# Mutating a nanobody against a Promicromonospora peptidase

A loop tryptophan, with its broad aromatic ring, is the most distinctive residue of this site on a peptidase from Promicromonospora.

Target sequence: MAAPEFVVQAGKVLNPWMLRVAGHVPPWVALHHVGRRSGKEYTTPLVAFAARPGEHVVAVLPLPWGSGTDWARNTMSSGTVRVTRGGHEFEVRDVRLVPAHEAVGWLAPVPAKLMSAVGVEECLVGTLHRA

Starting nanobody (VHH): QVQLVESGGGLVQAGGSLRLSCGASGTTSNIYAMGWYRQASGKQRELVASILLDFFIYYADSVKGRFTISRDNAKNTVYLQMNSLKPEDTAVYYCKASARVDGRALKYWGQGTQVTVSS

The two are predicted to dock like this:
């Protein structure tokens, strides 16, 4: 699948903009994570979903680039991460790596189809708490 | 079903630039992601940059602002423009493509190209 050049160029320009607005436009969130070696704070825009597979609400963070991204490794290292969604702060606790096929069963049909279409194999999952 | 050919590596002084290329051939219509990984001697292979669906771009924090990934759709080629190179960027750089076949993600790797940045 290939996009026209103007879409690619627009995506480059829009990425800095996404850093400023992601925490205010659901389903986008601003993930606030801490470098596992440096202790430095980073903010990464990404898509996140909420689900209720049991008694607790969980955040589901798809890993379309896999678990090797800096933000995924930082989040797994700390086990807890803060997210901003819709202008509100949350804490995601007890973060663990979950196969996407398990998380898909917890999600509404549209998010589930999006994860499958992109080929997401893994997600980060943690219990969702207000900050 | 996908073959990847990398080029553009070499020796460069710190502060210099290189442009890596990776041409994809074969059944390329199923490719949903292309990207670059690198492996320094004695270290694990790490993700450097990736394009998902031709517009969602990831960069490792260590290369943000210095490296730019792009794709030429007419040639099925992905590029990595590497500016302001540092000795720590020295590694073998691998192109990766991910394709969806029968609901599964299949991953293809190039053979790698050496980038060496001298002090």
């Amino acid at each position: 699948m290939a996009a026209p050049e103007f879409v690619v160029q627009a995506g480059k320009v829009l990425n800095p903009w996404m850093l400023r607005v992601a925490g205010h436009v659901p389903p986008w969130v601003a993930l606030h994570h801490v470098g596992r070696r440096s202790g430095k704070e980073y903010t990464t825009p990404l898509v996140a979903f909420a689900a209720r597979p049991g008694e607790h609400v969980v955040a589901v963070l798809p890993l379309p680039w896999g678990s090797g991204t800096d933000w995924a490794r930082n989040t797994m290292s700390s086990g807890t991460v803060r997210v901003t969604r819709g202008g509100h702060e949350f804490e995601v606790r007890d973060v663990r790596l979950v196969p996407a096929h398990e998380a898909v069963g917890w999600l509404a049909p549209v998010p589930a189809k999006l994860m499958s279409a992109v080929g997401v194999e893994e997600c980060l999952v943690g219990t969702l708490h207000r900050a | 079903q996908v073959q990847l050919v990398e080029s553009g590596g070499g020796l460069v002084q710190a502060g210099g630039s290189l442009r890596l290329s990776c041409g994809a051939s074969g059944t390329t219509s199923n490719i949903y992601a292309m990207g670059w990984y690198r492996q320094a001697s004695g270290k694990q292979r790490e993700l450097v940059a990736s394009i998902l669906l031709d517009f969602f771009i990831y960069y490792a924090d260590s290369v943000k602002g210095r490296f730019t990934i792009s794709r030429d759709n007419a040639k099925n080629t992905v590029y990595l423009q590497m500016n302001s190179l540092k000795p720590e960027d020295t590694a073998v750089y691998y192109c990766k493509a991910s394709a969806r076949v029968d609901g599964r993600a299949l991953k293809y790797w190039g053979q790698g190209t050496q980038v060496t940045v001298s002090s």

All structures are computed, and each mutation's effect is inferred from the predicted interface rather than measured. Numbering runs sequentially along each chain, without an antibody scheme. Peptidase residues are marked "target", as in that tryptophan, target W65; all others belong to the nanobody. Each variant is compared with the parent, the best design so far.

## 1. What does I57→V do?

I57→V is predicted to destabilize the complex. In CDR2, I57 only grazes target W65, and the variant cannot be placed reliably, so the contacts leave the loss unexplained.

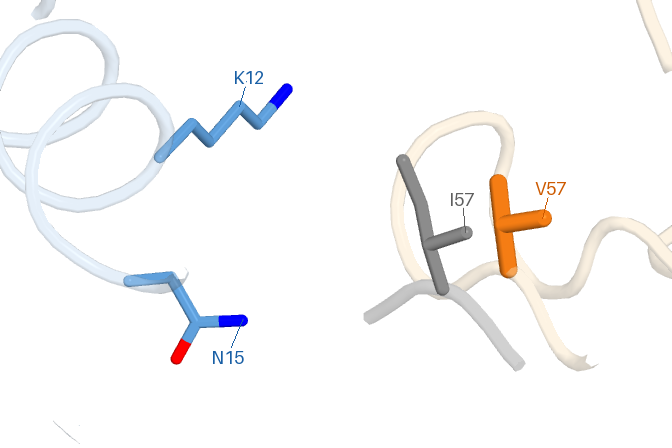
I57→V near target K12 and N15, with the old side chain gray, the new one orange and target residues blue. These views use one predicted model apiece and draw its polar contacts as dashes; the text follows the consensus of the predictions, so the two can differ.

## 2. How does D54→S + R100→G fare?

The pair is predicted to be damaging. D54 in CDR2 has no lasting contact, whereas R100 in CDR3 rests on target A117 and hydrogen-bonds to the backbone of target S116 and A117. Glycine cannot replace those side-chain contacts, a plausible cause, although the variant's pose is uncertain and D54→S may contribute.

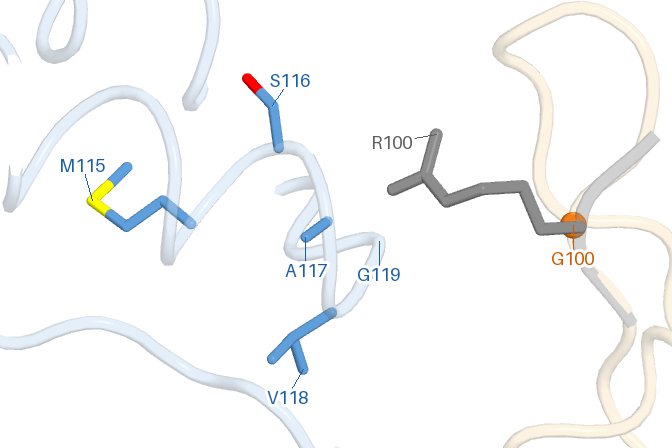
R100→G, overlaid on the parent's pose, near target residues M115 to G119.

## 3. What follows from A105→H + K107→H?

These CDR3 mutations are predicted to stabilize the complex, and the variant becomes the parent. Where A105 only brushes target E121, H105 lies against target V118 and G119 and hydrogen-bonds to the backbone of target S116. Position 107 gives up its salt bridge to target E121. The nanobody also shifts, bringing L47 and S50 onto target W65, and together the gains may outweigh the lost bridge.

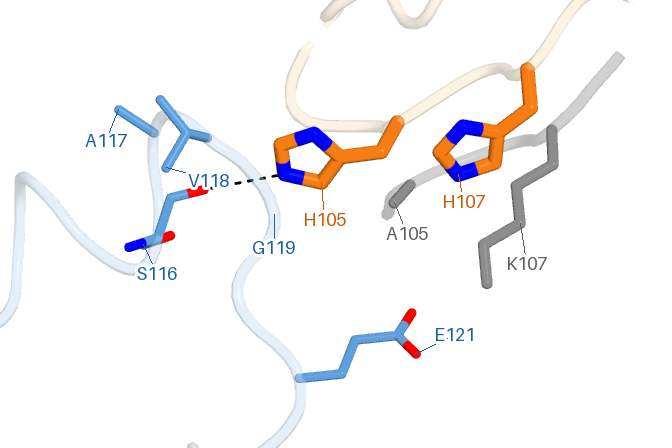
A105→H + K107→H near target S116, V118, G119 and E121.

## 4. What happens with R100→Y?

R100→Y is predicted to be severely damaging. The parent's arginine leans on target A117, while the tyrosine variant has no dependable pose. A flexible, positive side chain may suit this helix end better than a rigid ring.

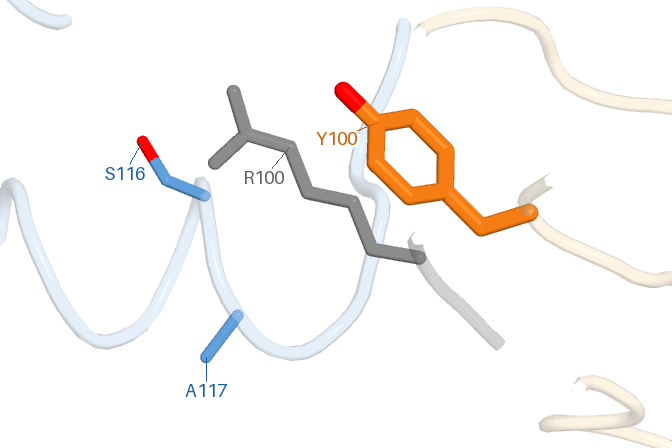
R100→Y beside target S116 and A117.

## 5. How does S29→G + F55→Y compare?

The prediction is strong destabilization, with no reliable placement. S29 in CDR1 makes no consistent contact, but F55 in CDR2 touches target M18 and W28, and its backbone hydrogen-bonds to target N15. An added hydroxyl may fit these nonpolar neighbours poorly, though glycine could also loosen CDR1.

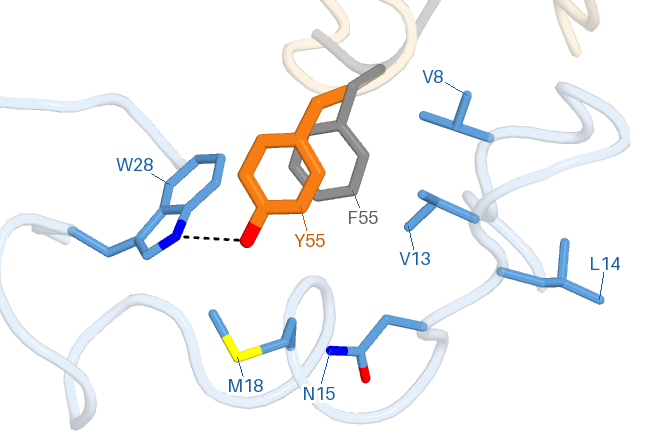
F55→Y near target N15, M18 and W28.

## 6. What does Y32→N + F56→M change?

This pair is predicted to be advantageous and is carried forward. In CDR1, Y32 rests on target V118, which N32 merely skims. In CDR2, F56 contacts target W28, V47 and W65, whereas M56 settles on target P64 and W65 and adds a backbone hydrogen bond to the latter.

The pose moves again: framework L47 leaves target W65 for target G68 and T69, S50 loses its hold on target W65, and Y58 gains a hydrogen bond to target D70. Flexible methionine may follow this loop more closely, but neither mutation is tested alone.

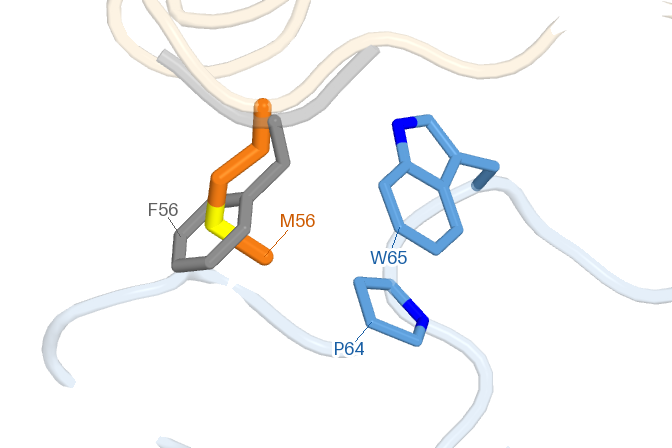
F56→M at target P64 and W65, with the old nanobody overlaid on the new pose.

## 7. What is the effect of S98→R?

S98→R is predicted to stabilize the complex and joins the parent. The short CDR3 serine has no stable partner. Arginine forms a salt bridge with target E121 and hydrogen-bonds to the backbone of target V118 and G119. Its reach and charge apparently repay two losses: the contact of L52 with target V118, and the bond from R100 to the backbone of target S116.

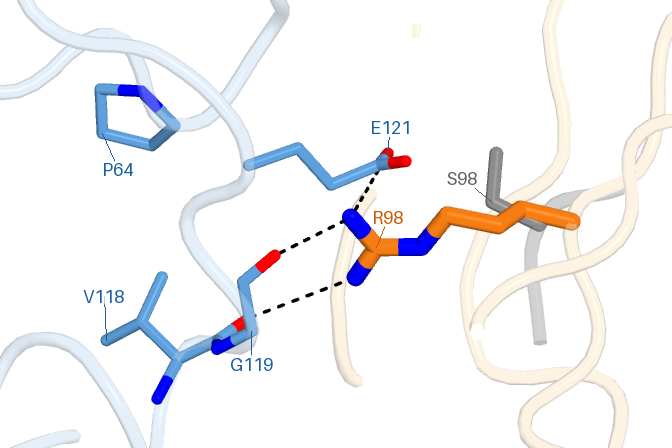
S98→R near target P64, V118, G119 and E121.

## 8. How does S50→T fare?

S50→T is predicted to be tolerated, with essentially no change, so the parent keeps serine. Threonine's extra methyl turns a glancing CDR2 contact with target W65 into packing, but F55 parts from target V7. The two effects may cancel.

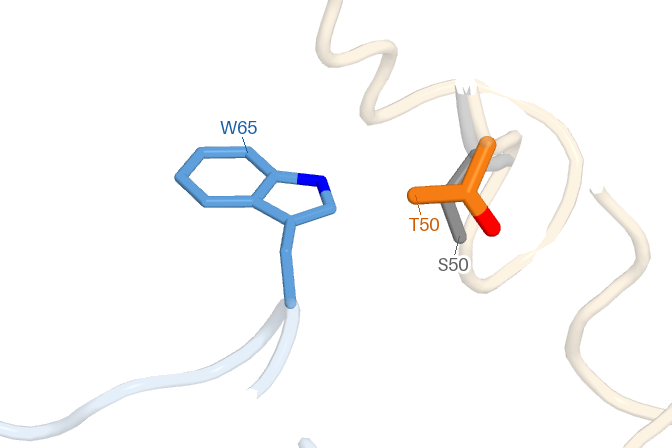
S50→T beside target W65.

## 9. What comes of L52→Q + L53→T?

Together they are predicted to destabilize the complex greatly. These CDR2 leucines lie against target P64 and A3, respectively. The variant's pose is unresolved, but polar replacements probably match such nonpolar partners poorly.

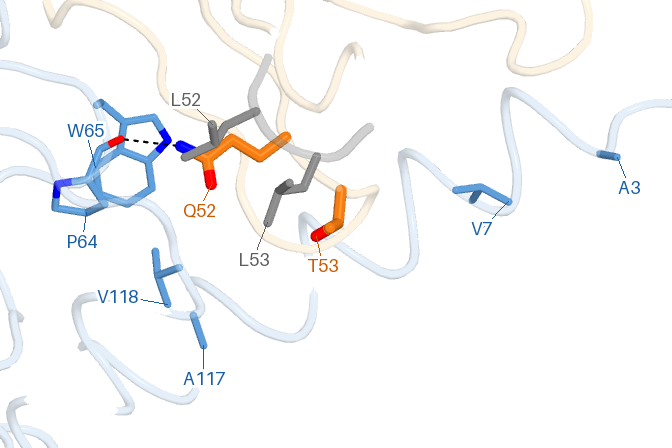
L52→Q + L53→T near target A3, V7, P64 and W65.

## 10. What does Y58→R do?

Heavy damage is predicted for Y58→R. This CDR2 tyrosine packs against target W65 and T69 and hydrogen-bonds to both the backbone and side chain of target D70. Arginine could in principle pair with that aspartate, yet no trustworthy pose emerges, suggesting that charge cannot substitute for the ring and hydroxyl.

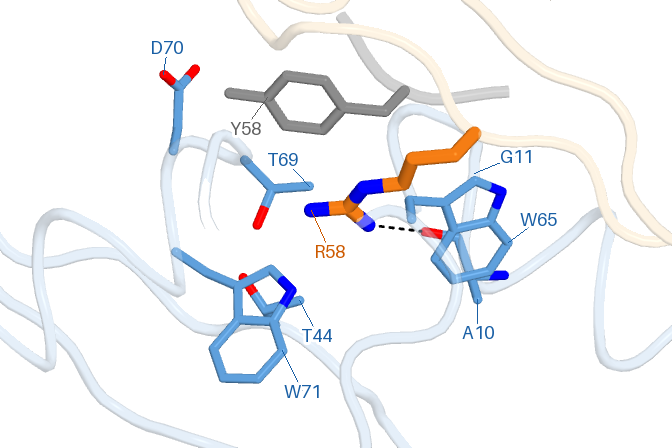
Y58→R near target W65, T69, D70 and W71.

## 11. How does L53→M + Y58→L compare?

The combination is predicted to be strongly damaging. M53 keeps the contact with target A3 and adds target V118. L58 still touches target W65 and T69 but loses both hydrogen bonds to target D70, a likely cost, though not one isolated here.

Elsewhere, L47 leaves target G68, M56 leaves target P64, and E46 approaches the like-charged target D70. A new hydrogen bond from Q44 to target R73 evidently does not compensate.

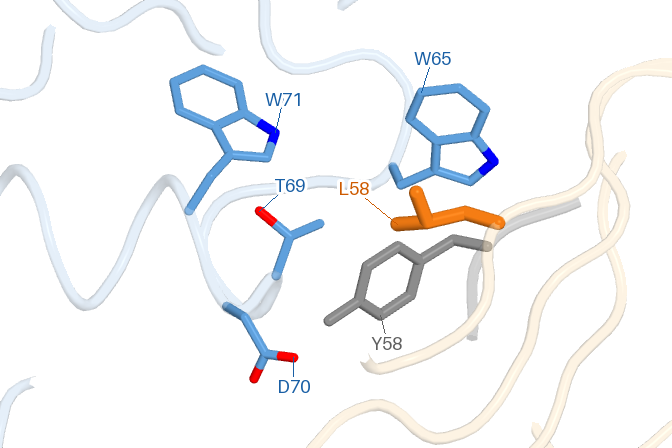
Y58→L near target W65, T69, D70 and W71.

## 12. What happens with F55→M?

F55→M is predicted to destabilize the complex. In the current parent, phenylalanine covers target V7, V8 and G11, whereas methionine finds no lasting contact. A flat ring seems to suit this helix face better than a flexible chain.

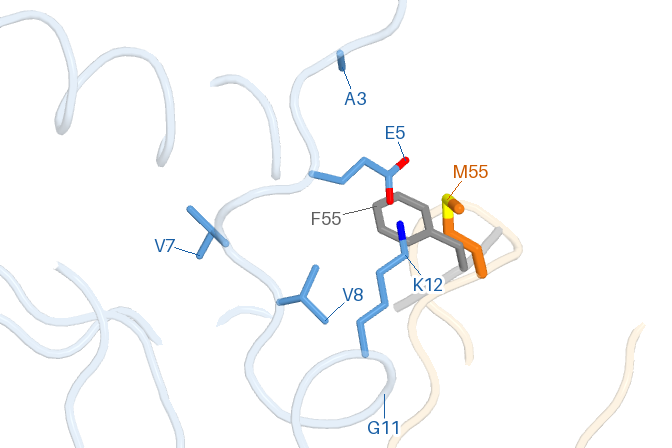
F55→M beside target V7, V8 and G11.

## 13. What follows from L53→D?

This mutation is predicted to be damaging. Leucine rests on target A3, while aspartate only grazes target V118, and R98 loses its hydrogen bond to that valine's backbone. A carboxylate is probably ill suited to these nonpolar surroundings.

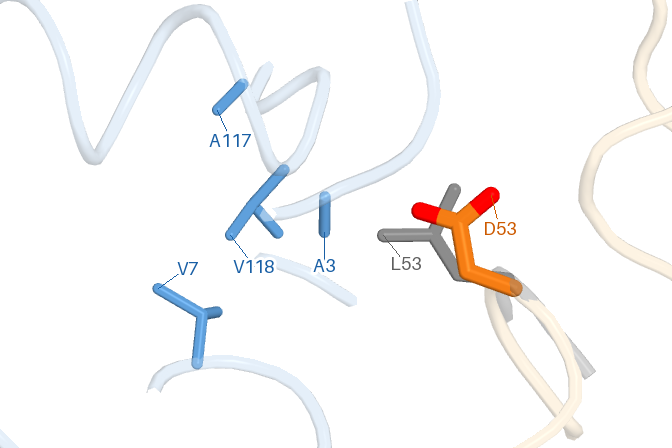
L53→D near target A3, V7, A117 and V118.

## 14. What does S50→I + M56→R change?

A large destabilization is predicted, and the pose becomes uncertain. S50 hardly meets target W65, but M56 nestles among target P64, W65 and V118, with its backbone bonded to the tryptophan. Burying a charge there may be costly, and isoleucine could add crowding.

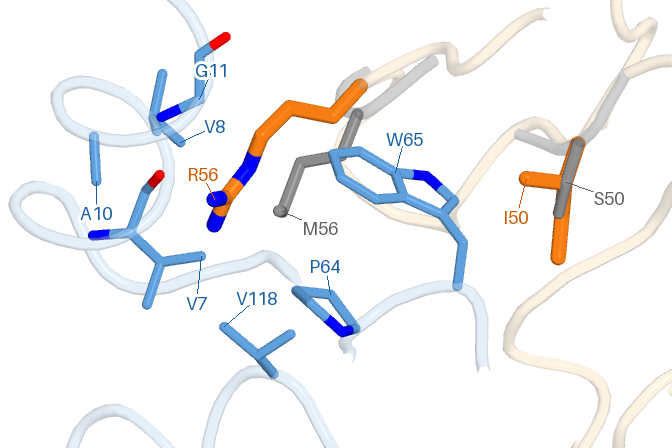
S50→I + M56→R, overlaid on the parent's pose, near target P64, W65 and V118.

## 15. What is the effect of H107→N?

H107→N is predicted to destabilize the complex sharply. Although it has no steady partner when first introduced, H107 now hydrogen-bonds to target E121; asparagine does not. The nanobody shifts, bringing D61 onto target Y42, but R98 loses its salt bridge and L47 leaves target G68 and T69. Histidine may therefore help hold the wider arrangement.

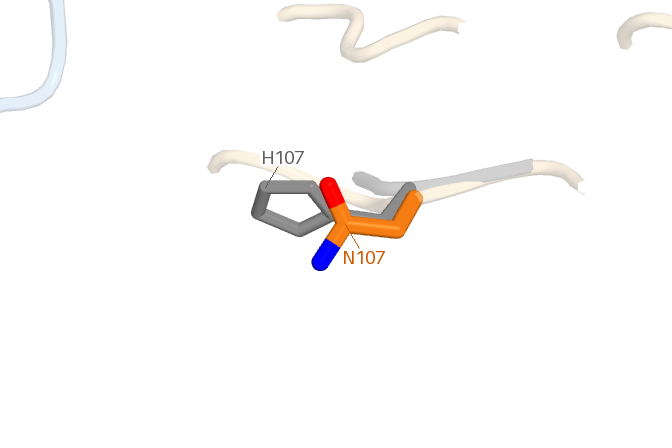
H107→N, with the old nanobody overlaid on the new pose.

## 16. How does A33→M + V101→I fare?

The pair is predicted to be advantageous and is kept. In CDR1, M33 reaches target W65, where alanine makes no steady contact. Position 101 in CDR3 has no lasting partner before or after. Added packing on the tryptophan is a plausible explanation, but the two contributions cannot be separated.

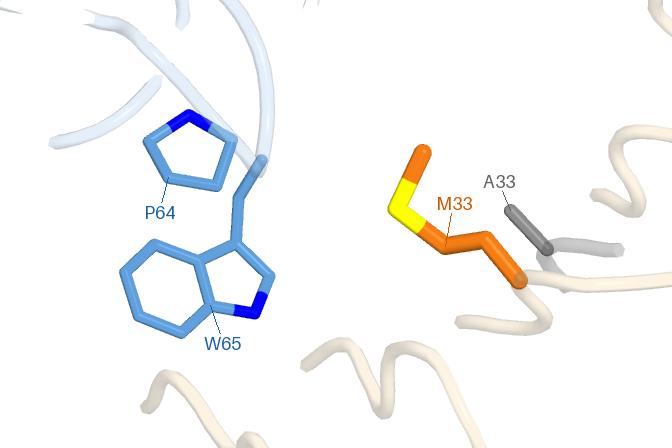
A33→M beside target P64 and W65.

## What does this target want from a binder?

Variant 16 is the best design overall, predicted to form a far more stable complex than the starting nanobody. It carries Y32→N + A33→M + F56→M + S98→R + V101→I + A105→H + K107→H.

Final sequence: QVQLVESGGGLVQAGGSLRLSCGASGTTSNINMMGWYRQASGKQRELVASILLDFMIYYADSVKGRFTISRDNAKNTVYLQMNSLKPEDTAVYYCKARARIDGRHLHYWGQGTQVTVSS

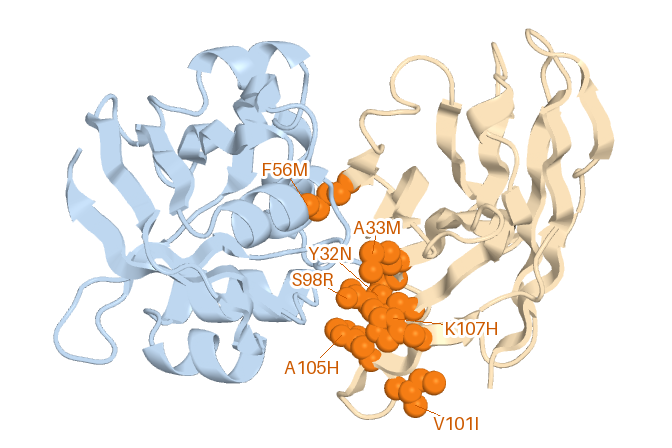
The final complex, with the target pale blue, the nanobody pale orange and side chains that differ from the start as orange spheres.

The predictions favor nonpolar packing around the target W65 loop, supplied by M33, L47, L52 and M56. They also favor two aromatic side chains: F55 against target V7 and V8, and Y58, which combines packing with hydrogen bonds to target D70.

Along target S116 to E121, they favor hydrogen-bond donors with enough reach. R98 and R100 engage the target backbone, R98 and H107 meet target E121, and H105 packs alongside.

They disfavor charge at 53 or 58, methionine at 55, tyrosine at 100 and asparagine at 107. Less certainly, since the evidence comes from paired mutations, they also argue against a polar residue at 52, a hydroxyl at 55, a charge at 56 and leucine at 58.